# Mutating a minibinder against a CENP-V/GFA domain

The target is a CENP-V/GFA domain-containing protein, or possibly one domain of it. Its binding site runs across beta strands and takes in neighbouring loops and a short helical stretch.

Target sequence: MNSKSTLGSCLCGSVKVEALLPSKWVAHCHCTYCRRAHGAPLVTWAGFNSGDVIIQDPDAQLHWYESSPGAKRGSCAQCGTPMLFTSSRWPDEMHIARALLDDSLDKTPSMHVFYDTHVSWLDIKDNLPKKPIDT

The starting design, a 78-residue minibinder: NLKREALEALWALQREMHEKGVEMDRKKLPEIAKLINQSKYEEGLKLFRKFTKELRKKHPEFKEMFDEIERYFKELIQ

A model of the two together, with the target as the first chain:
Amino acid sequence: MNSKSTLGSCLCGSVKVEALLPSKWVAHCHCTYCRRAHGAPLVTWAGFNSGDVIIQDPDAQLHWYESSPGAKRGSCAQCGTPMLFTSSRWPDEMHIARALLDDSLDKTPSMHVFYDTHVSWLDIKDNLPKKPIDT
Amino acid sequence: NLKREALEALWALQREMHEKGVEMDRKKLPEIAKLINQSKYEEGLKLFRKFTKELRKKHPEFKEMFDEIERYFKELIQ
């Protein structure tokens, strides 16, 4: 029983992460950078304190790309899985793509952020708050 | 696959210290893991010894886990 942490992996298994629970937050991000980085209408992120996350990357496959000043996105160079996000806006946090983590987690998504750039072709009918940029 | 085993030992140590509420610098284990990922084993061992110096005194129950990780480092350095 491992109720104290959650595990995640890229598609090929070369890069793995463990994050200690509790997570800080879980939210759906609709920003255009997330959409482009993942080829997806939105990305659900789980936020953790960076000190709670240990990365296994024994083959040095984790590649970091600075997508905007102070913001870096980590992906597996072997299989392409986009996995991680860090930003100077949250200097002590590591954000992990929620879909890569164990199916159960201590939190469910609490909100949608950057909703003013959500795609027009996906209708979302949950009752979660849908916040524009910077709210 | 000694490198992967060392990383798994760090995960186990992190989980065990977290479960028992051990006070520690939480950024050090991720930093040590990063050094292992980068094959910087001598640098990693130095940081691990520094990190565990006071923990060995306060938490003798972790002695075997600390010793095991040092053994992995010594084997990787060879």

The binder meets the site with two helices and the loop between them. Each trial makes a mutation in the running best, initially the starting design. Structures and outcomes alike come from a prediction model, with no laboratory measurement behind them.

## 1. Proline 30 to glutamine

Q: Pro30, in the binder's second helix, rests against the target's Gly51 and Ile54. What happens with glutamine there?

A: The design ranks far worse, so proline stays. The model cannot place the variant with confidence. A longer, polar side chain probably fits poorly where the compact ring approaches the target.

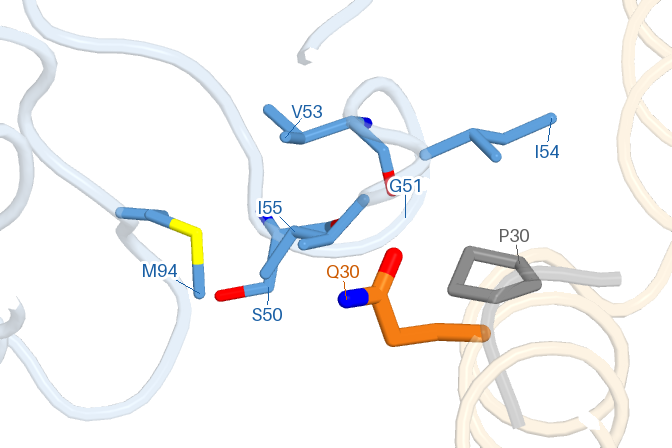
Proline 30 to glutamine near target Gly51 and Ile54, with the old side chain gray, the new one orange and target residues blue. Each close-up shows one of several predicted models, with close polar atoms joined by dashes; the text goes by what most predictions agree on, which may be fewer bonds.

## 2. Arginine 4 to leucine

Q: In the first helix, Arg4 touches the target's Pro58 and lies near its Lys16, another positive charge. How does leucine fare?

A: Predicted affinity decreases, and the mutation is dropped. No reliable binding arrangement emerges. Removing the charge repulsion is apparently not enough, perhaps because this position prefers a polar side chain.

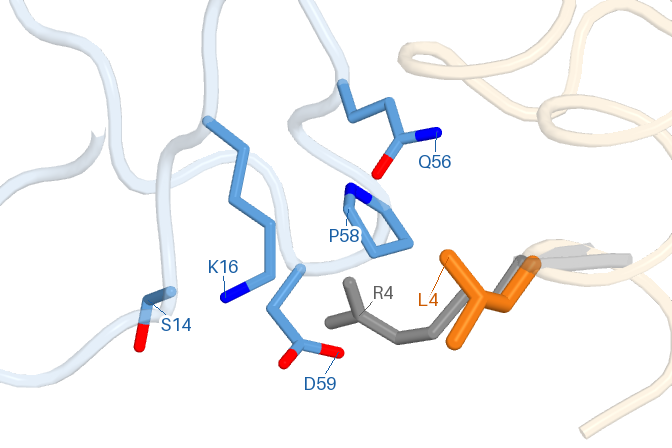
Arginine 4 to leucine, with target Lys16 and Pro58.

## 3. Leucine 7 to isoleucine

Q: The binder's Leu7, in the first helix, lies against target Gln56 and Pro58. What does its isomer isoleucine do?

A: It ranks far lower, with no dependable pose, and leucine remains. Both are hydrophobic, so shape is the likely cause: isoleucine branches closer to the backbone and may not fit the same space.

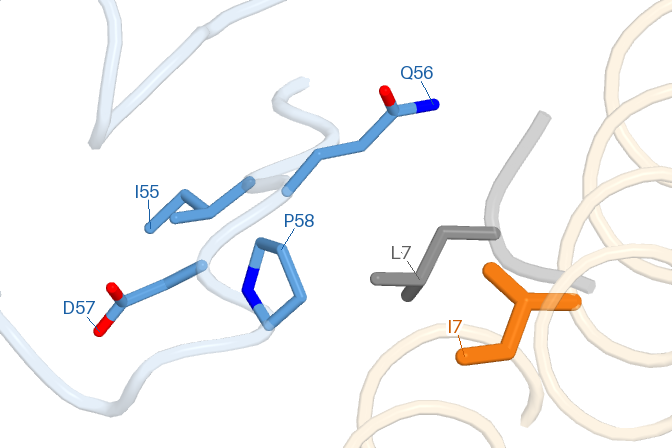
Leucine 7 to isoleucine, beside target Gln56 and Pro58.

## 4. Arginine 15 to glutamate

Q: Arg15, in the first helix, forms a salt bridge with target Glu18. What follows when glutamate reverses its charge?

A: Predicted affinity decreases sharply, so arginine is kept. The variant's placement is uncertain, but an attraction has presumably become a repulsion between acidic side chains.

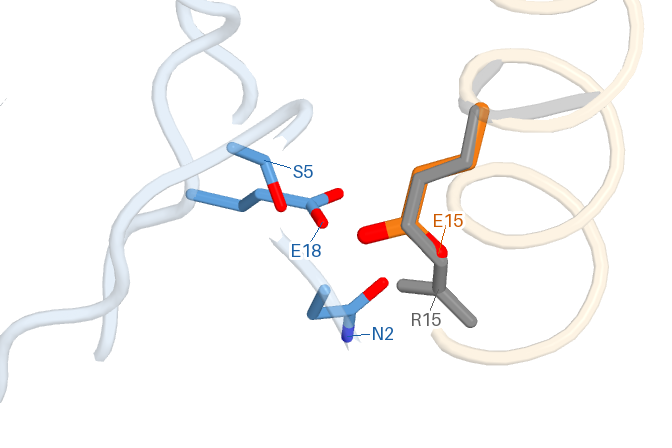
Arginine 15 to glutamate, overlaid on the earlier design's pose near target Ser5 and Glu18.

## 5. Tryptophan 11 to asparagine

Q: From the first helix, Trp11 spreads over the target's Leu7, Val17, Glu18, Ile54 and Gln56. How does the smaller asparagine compare?

A: The design ranks far better and becomes the running best. Asn11 hydrogen-bonds to target Glu18 and sits against it and Ile54. Despite its broad contact, tryptophan may have been too bulky for the helix to settle onto the strands.

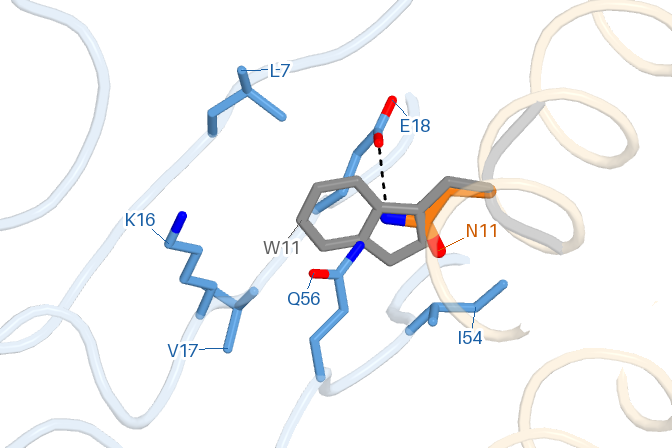
Tryptophan 11 to asparagine, facing target Glu18, Ile54 and Gln56.

## 6. Alanine 33 to valine

Q: Ala33, in the second helix, only grazes target Ile54 and Ile55. What does valine change?

A: By the model, binding becomes much less likely, and alanine stays. No convincing complex is predicted. The light contact may reflect a gap with room for little more than a methyl group.

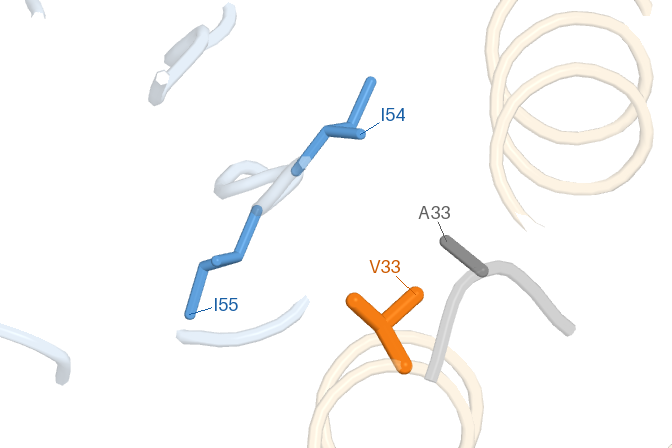
Alanine 33 to valine, opposite target Ile54 and Ile55.

## 7. Asparagine 37 to serine

Q: Asn37, in the second helix, hydrogen-bonds to the backbone of target Ile55 and Asp57 and leans on Asp57. What if it becomes serine?

A: The modelled interface deteriorates, so asparagine remains. Ser37 preserves the interactions with Asp57 but loses the bond to Ile55. A short hydroxyl side chain probably cannot span the backbone groups that an amide reaches.

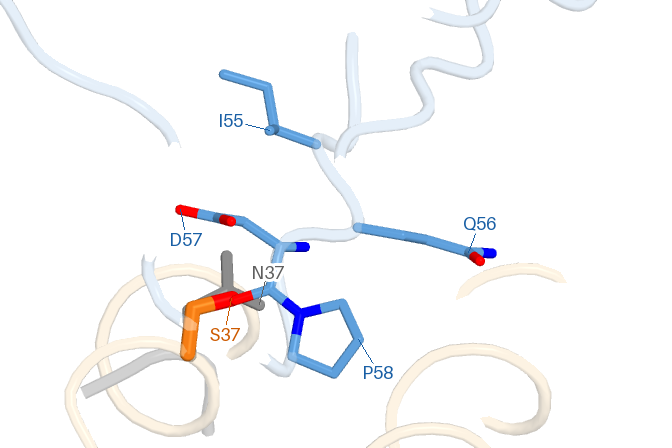
Asparagine 37 to serine, alongside target Ile55 and Asp57.

## 8. Proline 30 to leucine

Q: The binder's Pro30 still contacts target Gly51 and Ile54. How does hydrophobic leucine do in its place?

A: It ranks far lower and is discarded, with no trustworthy pose. Since polar glutamine and nonpolar leucine both fare badly, the position likely needs proline's compactness or its backbone geometry.

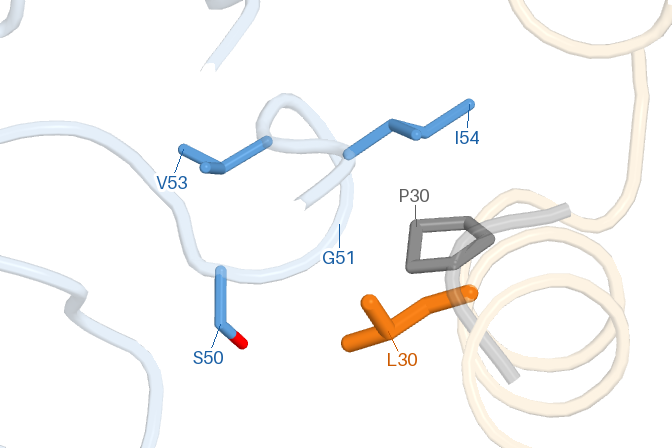
Proline 30 to leucine, overlaid on the earlier design's pose near target Gly51 and Ile54.

## 9. Arginine 4 to glutamate

Q: The binder's Arg4 remains against target Pro58 and close to target Lys16. What does glutamate do here?

A: Predicted affinity increases, and Glu4 joins Asn11 in the running best. It keeps the Pro58 contact and removes the like-charge pairing, though no salt bridge to Lys16 appears. Unlike leucine, it is polar and negative, which may better suit these surroundings.

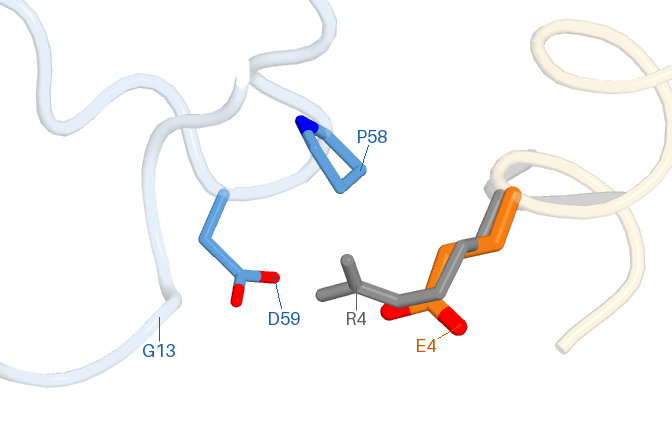
Arginine 4 to glutamate, with target Pro58 and Asp59.

## 10. Glutamate 8 to tyrosine

Q: Glu8, in the first helix, just brushes target Gln56. What comes of a tyrosine ring there?

A: The design ranks worse, and glutamate stays. Tyr8 lies against Gln56, and the binder's Asn11 gains a hydrogen bond to the same residue. These added contacts do not explain the decline.

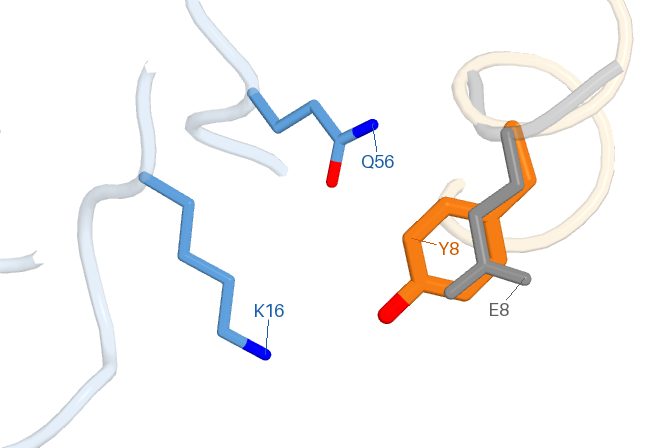
Glutamate 8 to tyrosine, near target Lys16 and Gln56.

## 11. Asparagine 11 to valine

Q: The binder's Asn11 hydrogen-bonds to target Glu18 and touches it and Ile54. How does valine, similar in size but nonpolar, compare?

A: The modelled interface improves, and Val11 is carried forward. The hydrogen bond is gone, and valine nestles against target Glu18, Ile54 and Gln56. This suggests that asparagine's advantage over tryptophan came mainly from size, and that compact hydrophobic packing suits the spot better still.

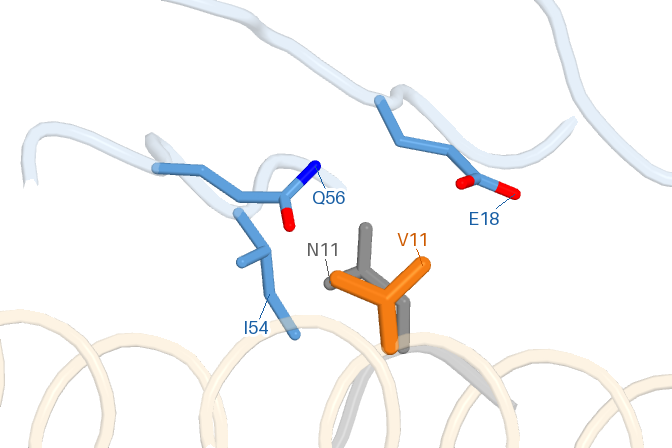
Asparagine 11 to valine, among target Glu18, Ile54 and Gln56.

## 12. Leucine 29 to asparagine

Q: Leu29, in the second helix, makes only glancing contact with target Ile54. What happens with asparagine?

A: The variant ranks lower, so leucine is retained. Asn29 makes the same faint contact, leaving the result unexplained at the interface. Asparagine may simply support the helix less well.

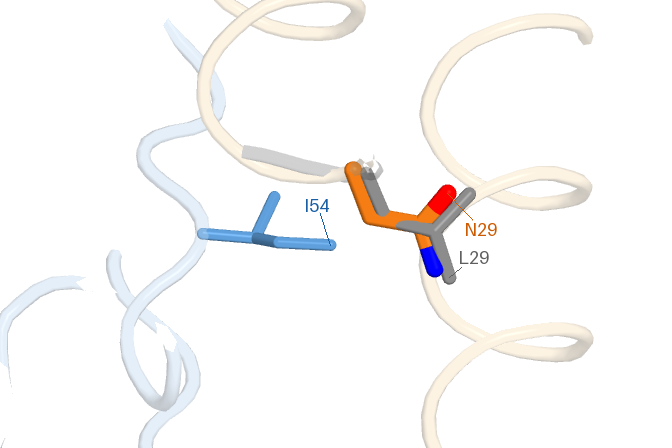
Leucine 29 to asparagine, with target Ile54.

## 13. Leucine 10 to glutamate

Q: Leu10, in the first helix, also skims target Ile54. What is the effect of glutamate?

A: Predicted affinity decreases steeply, and leucine stays. Glu10 still only just reaches Ile54, so the contacts offer little explanation. A charge may be costly beside that hydrophobic side chain, or may disturb the binder's own packing.

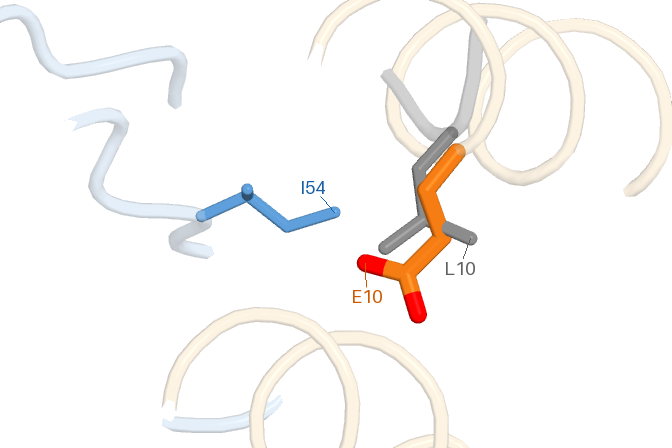
Leucine 10 to glutamate, near target Ile54.

## 14. Arginine 26 to glycine

Q: Arg26, in the binder's loop, forms a salt bridge with target Asp52. What if glycine replaces it?

A: The model makes this design less likely to bind, so arginine remains. Gly26 has only a faint contact with target Gly51. Losing the salt bridge is the probable cause, and a more flexible loop could add to the cost.

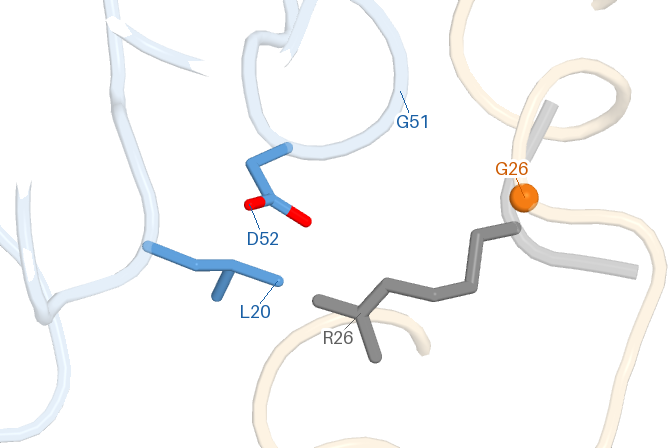
Arginine 26 to glycine, with target Gly51 and Asp52.

## 15. Glutamate 19 to glutamine

Q: Glu19, late in the first helix, rests against target Lys4. How does neutral glutamine compare?

A: The ranking is about the same, and the running best keeps glutamate. Gln19 also touches Lys4, suggesting that the negative charge contributes little.

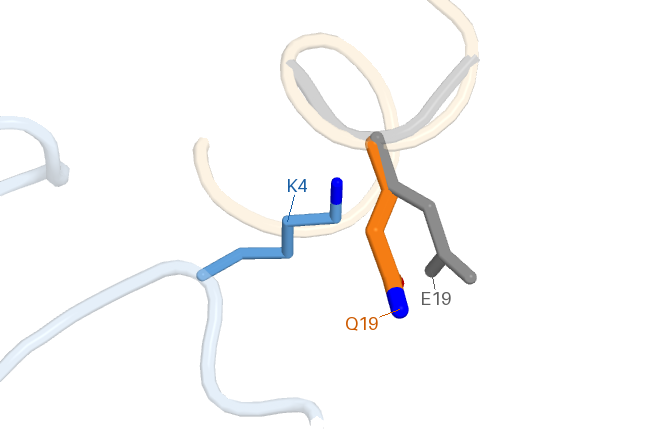
Glutamate 19 to glutamine, beside target Lys4.

## 16. Glutamate 16 to aspartate

Q: Glu16, in the first helix, has no consistent contact with the target. What does shortening it to aspartate do?

A: Predicted affinity is essentially unchanged, and the mutation is not adopted. Asp16 makes no lasting contact either, as might be expected of a position outside the interface.

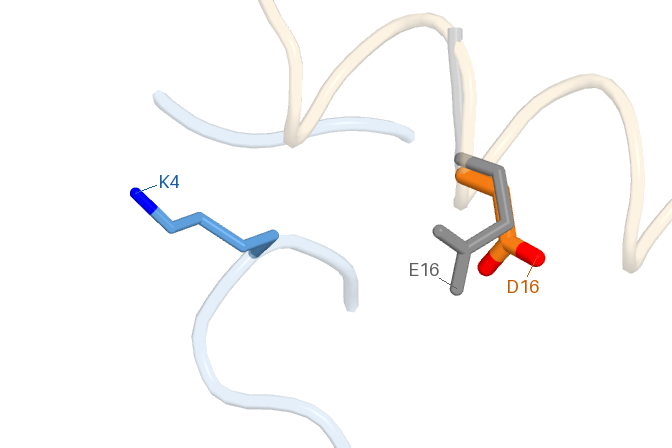
Glutamate 16 to aspartate, shown with target Lys4.

## 17. Lysine 3 to tryptophan

Q: Lys3, early in the first helix, lies against target Pro58 and hydrogen-bonds to its backbone. How does tryptophan fare?

A: The modelled interface deteriorates severely, so lysine stays. Trp3 still touches Pro58 but lacks the hydrogen bond, and the binder's Glu4 loses its own Pro58 contact. The bulky ring may dislodge this end of the helix.

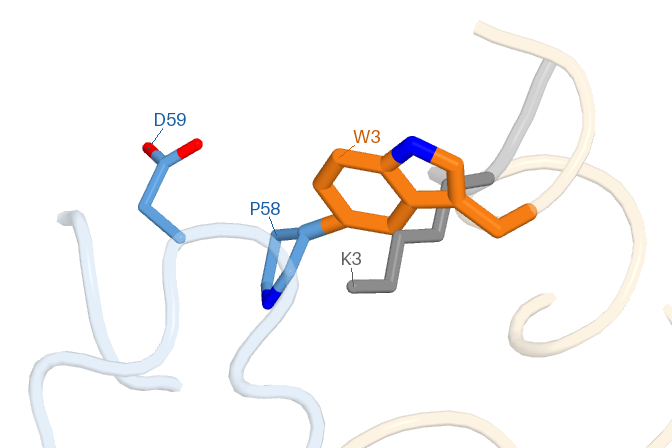
Lysine 3 to tryptophan, next to target Pro58 and Asp59.

## 18. Glutamate 19 to leucine

Q: The binder's Glu19 still touches target Lys4. What happens with nonpolar leucine?

A: It ranks about level with the running best, which stays as it is. Leu19 maintains the Lys4 contact. With acidic, neutral polar and hydrophobic side chains faring alike, the position seems tolerant.

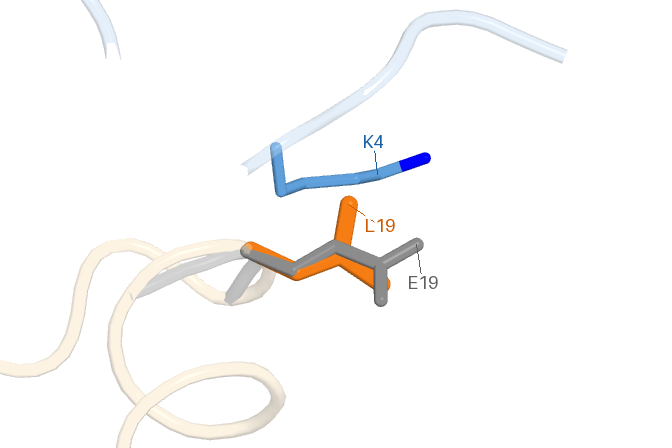
Glutamate 19 to leucine, beside target Lys4.

## 19. Methionine 24 to tryptophan

Q: Met24, in the binder's loop, makes no regular contact with the target. What does tryptophan do there?

A: The design ranks higher and becomes the running best. Trp24 reaches target Leu20. Its large ring probably helps bury a hydrophobic side chain that methionine did not reliably touch.

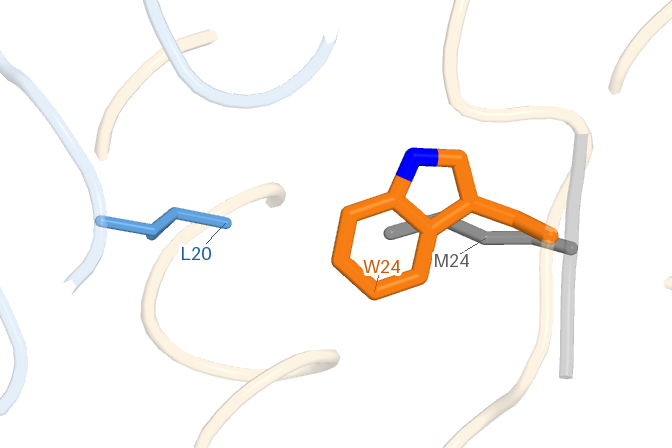
Methionine 24 to tryptophan, with target Leu20.

## The final design

The overall best design: NLKEEALEALVALQREMHEKGVEWDRKKLPEIAKLINQSKYEEGLKLFRKFTKELRKKHPEFKEMFDEIERYFKELIQ

It carries arginine 4 to glutamate, tryptophan 11 to valine (by way of asparagine) and methionine 24 to tryptophan. It ranks far better than the starting design, and its interface is predicted with confidence.

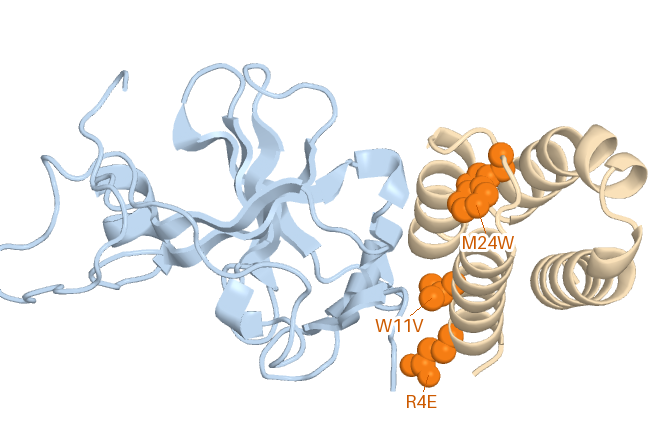
The whole final complex, with the target pale blue, the binder pale orange and side chains that differ from the start as orange spheres.

## What this target wants from a binder

Over the strands, the predictions favor hydrophobic side chains sized to the space: compact Val11 against target Glu18, Ile54 and Gln56, and large Trp24 reaching from the loop to target Leu20. The binder's Gln14 and His18 also cover Leu20, and His18 hydrogen-bonds to the backbone of target Leu21, though neither binder position is tested.

Around that centre, they favor specific polar partners. The binder's Arg15 and Arg26 pair with target Glu18 and Asp52 respectively, while the amide of its Asn37 engages the backbone of target Ile55 and Asp57. At target Pro58, the preferred binder residues are a hydrogen-bonding Lys3, an acidic Glu4 and a closely fitting Leu7. Binder position 19 tolerates varied chemistry.

The predictions argue against extra bulk at binder positions 3, 11, 30 and 33, tyrosine at 8, leucine at 4 and isoleucine at 7. They also disfavor breaking the salt bridges, shortening Asn37, or putting polar residues in place of the binder's Leu10 and Leu29, even though those leucines hardly touch the target.